# An antibody against a strand-rich face of NlpD

An arginine stood out on this face of the murein hydrolase activator NlpD from Mycobacteroides franklinii, offering both a positive charge and a long stem to pack against. The binder was an antibody Fv. All structures and binding effects described here were computed, not measured.

Target sequence: MGVRIENAVGTPVLAAADGLITRAGTLASNDTVVAIQHPDGVVTQYWHVDTWVVSPSQPVKAGEQIATFGENRHADGLYFQVSRDGKPTDARAWLASHGAQLGLLEF

Starting design: VH: QVQLVESGAEVKKPGSSVKVSCKASGGTLKHSIISWVRQAPGRGLEWMGRFNFFLGTANYAQNFPGRVTITADKSTSTVYMELRSLTSDDTAVYYCARHNEYDALDVWGQGTMVTVSS VL: AIRMTQSPSTLSASVGDRVTITCRASQTISEFLAWYQQKPGKAPKLLIYDAVNLESGVPSRFSGSGSGTEFTLTISSLQPDDFATYYCQQGGVSVLTTFGQGTRLEIK

Numbering runs sequentially along each chain, without an antibody numbering scheme. The arginine, target R23, began in a salt bridge with light-chain D50, while heavy-chain CDR2 gathered around target Q37. Each design was built on the best so far, called the reference, and compared with it.

## The CDR3 and CDR2 loops

Once heavy-chain D to N at position 103, heavy-chain A to Y at 104 and light-chain V to N at 93 were in the sequence, predicted affinity was higher. Light-chain V93 had hydrogen-bonded to target Q45 through its backbone; N93 both bonded to and packed against it, a plausible pairing of amides. Heavy-chain N103 and Y104 only grazed the target. Light-chain G92 gained a backbone bond to target R23, while heavy-chain N52 and N59 lost their bonds to target Q37. No mutation could be credited alone, and all three entered the reference.

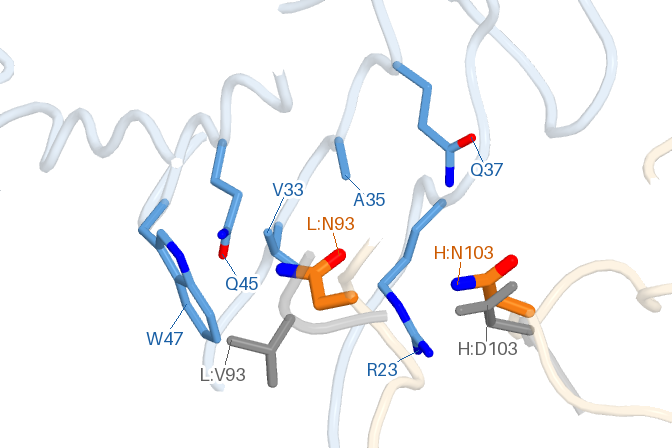
Light-chain V to N at 93 and heavy-chain D to N at 103 near target R23, Q37 and Q45, with old side chains gray, new ones orange and target residues blue. Throughout, dashed lines are the polar contacts of just the one model drawn; a bond that most other predictions lack is treated as absent in the text.

The next change was heavy-chain L to F at position 55, and the modelled hold on the target loosened. Leucine had rested on target H38 and P39, and the ring also reached G19, L20 and Q37. However, heavy-chain H31 lost its bond to the backbone of target S57, and heavy-chain F54 left target G19. The extra bulk may have displaced its neighbours, and leucine stayed.

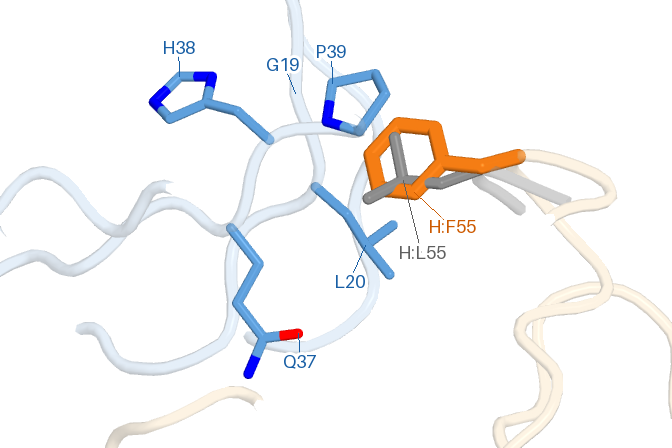
Heavy-chain L to F at 55 beside target L20, Q37, H38 and P39.

The variant with light-chain V to S at position 52 was predicted to bind worse and was dropped. Both side chains merely brushed target A28, so the contacts did not explain the loss.

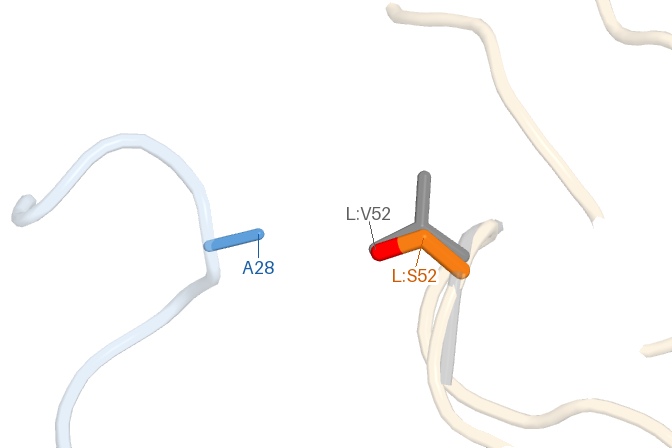
Light-chain V to S at 52 near target A28.

## The CDR1 loops and the surrounding patches

With heavy-chain H to Y at position 31, light-chain S to N at 30 and light-chain G to E at 91, binding rose in the model. Heavy-chain Y31 still lay against target S57 and P59, though without histidine's hydrogen bond or its contact with L20. Light-chain N30 newly packed against target W47, whereas E91 made no lasting contact. Heavy-chain N103 gained a bond to the backbone of target T22, and heavy-chain N52 replaced R50 in bonding to target Q37. These gains may have outweighed the losses, and the mutations joined the reference together.

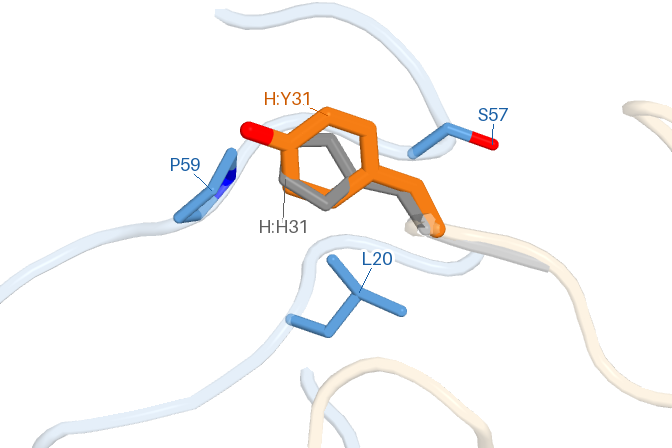
Heavy-chain H to Y at 31 beside target L20, S57 and P59.

Introducing heavy-chain F to Y at position 54, heavy-chain L to S at 55 and light-chain L to S at 96 sharply lowered predicted binding. The original residues had covered target L20 and P59, Q37 through P39, and D85, respectively. Making them all more polar probably weakened that packing, but the design had no reliable pose to inspect and was discarded.

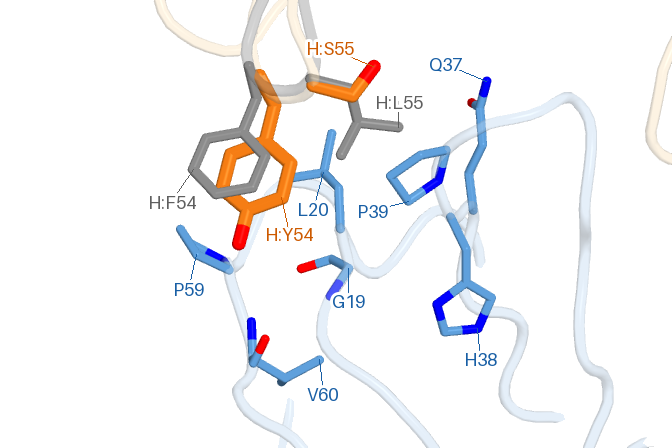
Heavy-chain F to Y at 54 and L to S at 55, overlaid on the earlier pose near target L20, H38, P39 and P59.

Once heavy-chain Y to K at position 31, heavy-chain L to K at 55 and light-chain L to T at 96 were in place, computed affinity was far lower. The complex could not be modelled with confidence. Lysines put charge where uncharged side chains had met target P59 and P39, a possible but unisolated cause. The reference stood.

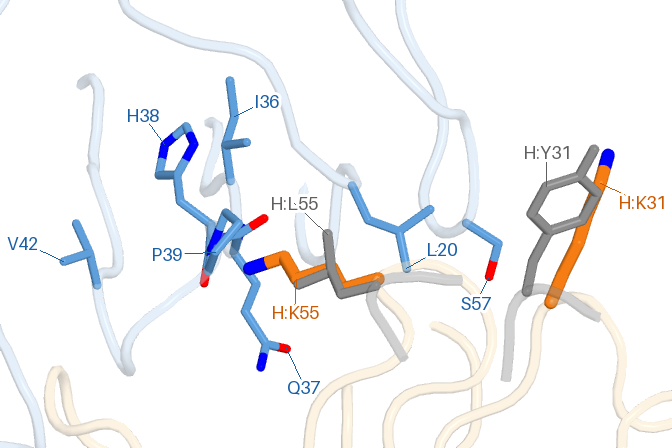
Heavy-chain L to K at 55 and Y to K at 31, overlaid on the earlier pose near target L20, P39 and S57.

Another design combined heavy-chain L to P at position 55, heavy-chain N to R at 103 and light-chain N to A at 30, and its predicted hold was much looser. These mutations replaced residues touching target H38, T22 and W47, respectively. Proline might have distorted the loop, or arginine repelled target R23, but no dependable pose emerged to tell. None was kept.

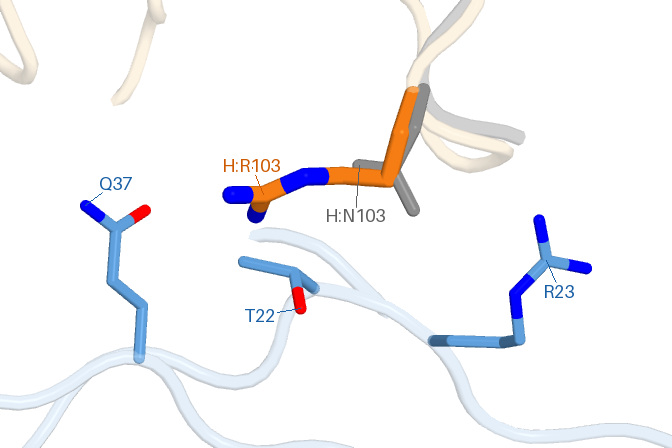
Heavy-chain N to R at 103, overlaid on the earlier pose near target T22, R23 and Q37.

The variant carrying heavy-chain N to D at position 103, light-chain F to Y at 32 and light-chain S to N at 94 was predicted to bind far worse, and its placement was uncertain. Light-chain F32 had nestled against target R23, L27 and W47, where a hydroxyl might fit poorly. The mutations also put at risk heavy-chain N103's bond to target T22 and light-chain S94's contact with target G86. All were set aside.

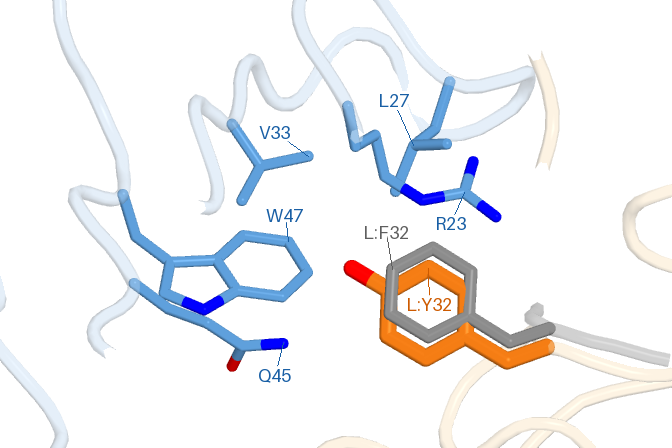
Light-chain F to Y at 32, overlaid on the earlier pose near target R23, L27 and W47.

## The heavy chain around target T22, Q37 and P56

When heavy-chain I to F at position 33 was tried, modelled binding dropped. Isoleucine had only skimmed target T22 and Q37; phenylalanine packed against both and L20. Meanwhile heavy-chain E101 left target P56, and heavy-chain Y102 lost its backbone bond to target R23. The ring may have wedged CDR3 away, and isoleucine remained.

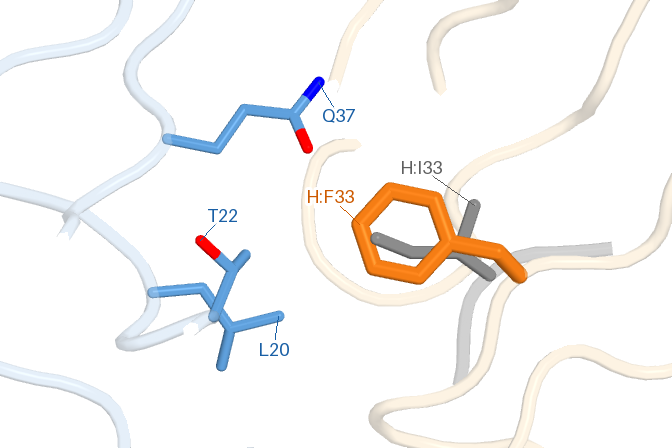
Heavy-chain I to F at 33 beside target L20, T22 and Q37.

Introducing heavy-chain E to S at position 101 left predicted binding about the same. Serine lay against target P56 as glutamate had, suggesting that the contact needed neither charge nor length. The reference kept glutamate.

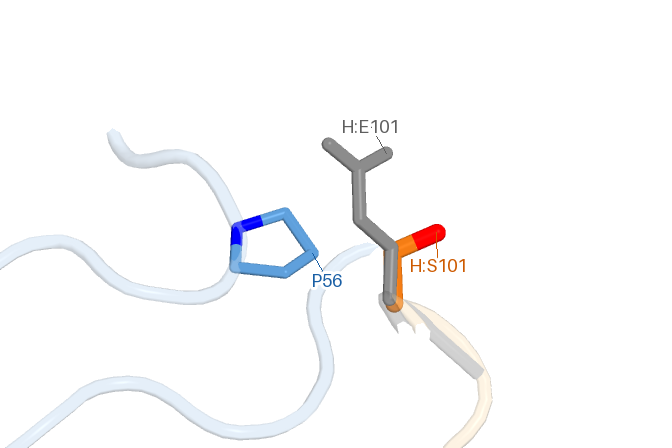
Heavy-chain E to S at 101 beside target P56.

Once heavy-chain N to T at position 52 was in the sequence, expected affinity was higher. Threonine preserved the hydrogen bond to target Q37 and added packing against it, as its pairing of hydroxyl and methyl allows. Heavy-chain R50 regained its bond to that glutamine, although heavy-chain L55 slipped off target P39. The closer fit around Q37 probably explained the gain, and this design became the reference.

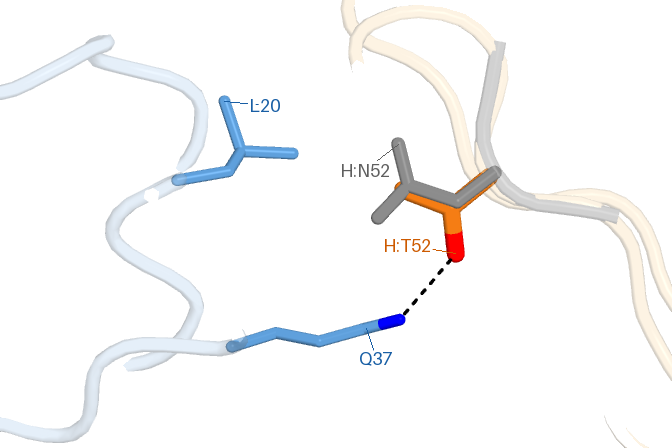
Heavy-chain N to T at 52 near target L20 and Q37.

Heavy-chain I to F at position 33 was then tested on this new reference, and the computed hold became far looser. The ring pressed on target L20 and T22, and heavy-chain Y104 gained a bond to target R23. But heavy-chain T52 and N103 lost their packing on target Q37 and T22, respectively. Bulk again seemed to disturb neighbouring contacts, and the mutation was not kept.

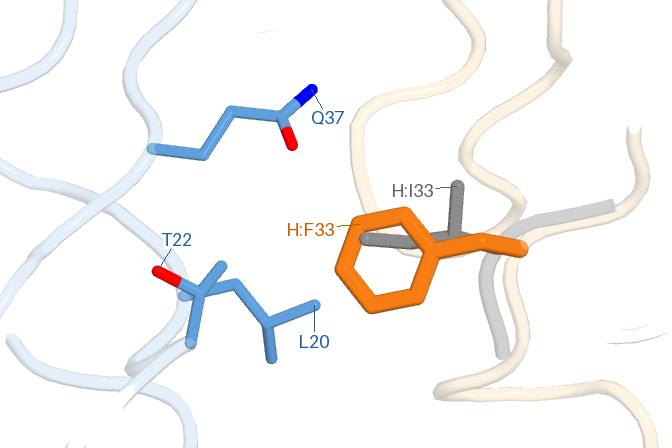
Heavy-chain I to F at 33, in the T52 background, near target L20, T22 and Q37.

## Heavy-chain CDR2 and the light chain's grip

The variant with heavy-chain T to I at position 57, light-chain F to Y at 32 and light-chain D to H at 50 was predicted to bind far worse. Heavy-chain T57 had hardly reached target Q37, but both light-chain residues had held target R23. Removing the salt bridge's negative charge was a plausible cause, unconfirmed without a trustworthy pose or a separate test. The reference was unchanged.

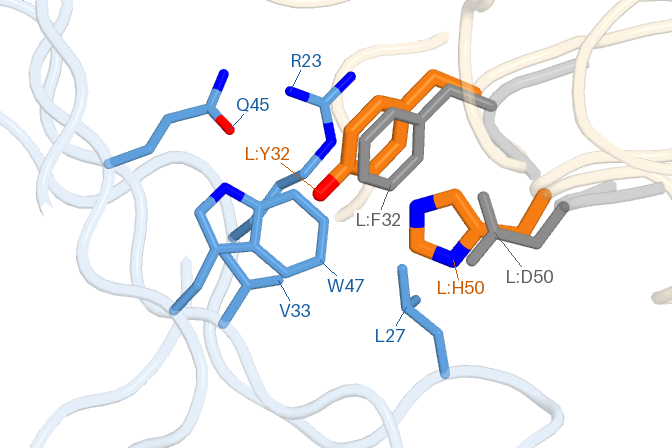
Light-chain F to Y at 32 and D to H at 50, overlaid on the earlier pose near target R23, L27 and W47.

With heavy-chain L to N at position 55 alone, modelled binding fell steeply, leaving no credible pose. Leucine had packed against target Q37 and H38. Asparagine is similar in size but polar, so this spot appeared to need a nonpolar surface. Leucine was retained.

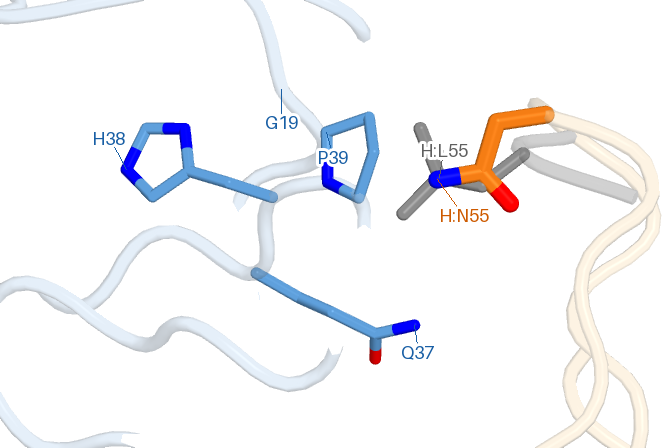
Heavy-chain L to N at 55, overlaid on the earlier pose near target Q37, H38 and P39.

Introducing heavy-chain L to I at position 55 left predicted binding essentially intact. Isoleucine kept target H38 and traded Q37 for P39, while heavy-chain N103 lost its packing on target T22. Either branched hydrocarbon seemed to fit, and the reference kept leucine.

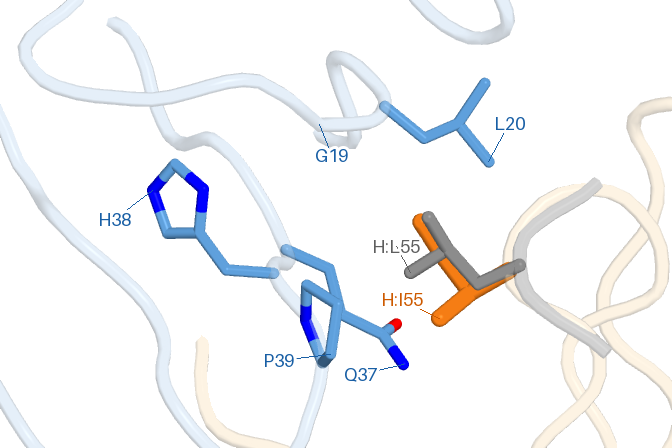
Heavy-chain L to I at 55 beside target Q37, H38 and P39.

Once heavy-chain L to M at position 55, heavy-chain T to F at 57 and light-chain E to K at 31 were in, predicted affinity was far lower, with no well-defined pose. Light-chain E31 had packed on target L27 and accepted hydrogen bonds from the A28–S29 loop, a role lysine's side chain cannot fill. The heavy-chain mutations near target Q37 could also have contributed. None was carried forward.

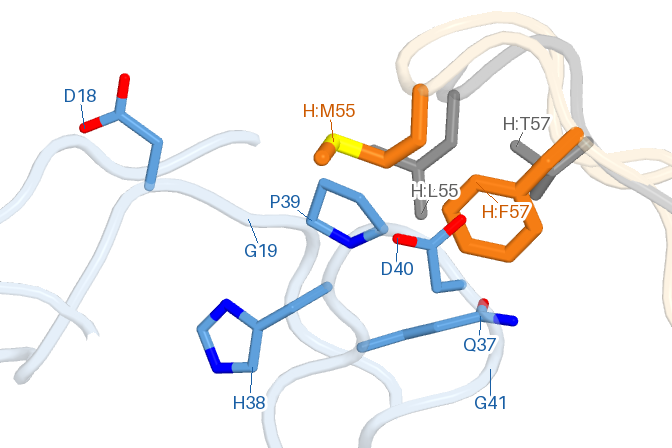
Heavy-chain L to M at 55 and T to F at 57, overlaid on the earlier pose near target Q37, H38 and P39.

## What the target wants from a binder

The best design was the reference that gained heavy-chain T52. It had a confidently modelled interface and was predicted to bind far better than the start.

Final design: VH: QVQLVESGAEVKKPGSSVKVSCKASGGTLKYSIISWVRQAPGRGLEWMGRFTFFLGTANYAQNFPGRVTITADKSTSTVYMELRSLTSDDTAVYYCARHNEYNYLDVWGQGTMVTVSS VL: AIRMTQSPSTLSASVGDRVTITCRASQTINEFLAWYQQKPGKAPKLLIYDAVNLESGVPSRFSGSGSGTEFTLTISSLQPDDFATYYCQQEGNSVLTTFGQGTRLEIK

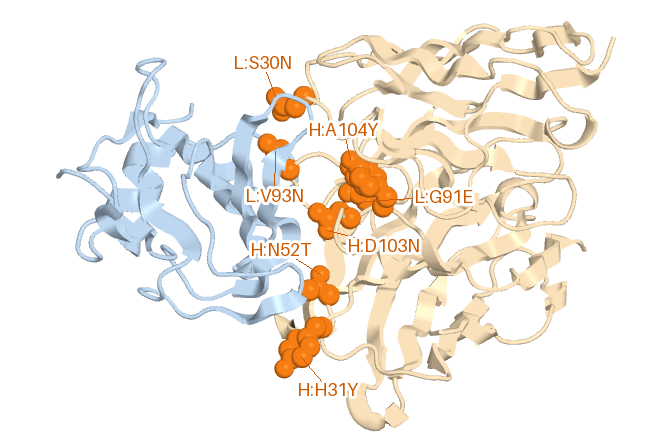
The final complex, with the target pale blue, the binder pale orange and side chains that differ from the start as orange spheres.

Around target Q37, the predictions favored a compact hydrogen-bonding threonine at heavy-chain 52, supported by R50, and leucine or isoleucine at heavy-chain 55. They disfavored phenylalanine at heavy-chain 33 or 55, asparagine at 55 and serine at light-chain 52. Heavy-chain 101 tolerated serine.

Other preferences were less certain, because those positions changed only in groups. The favored design held target R23 with an acid at light-chain 50 and phenylalanine at light-chain 32, and the A28–S29 loop with light-chain E31. Aromatic rings at heavy-chain 31 and 54 covered target P59, and light-chain L96 lay against target D85 and G86. Asparagines at heavy-chain 103, light-chain 93 and light-chain 30 met target T22, Q45 and W47, respectively. Overall, the predictions favored preserving these pairings and avoiding bulk that added contacts at its neighbours' expense.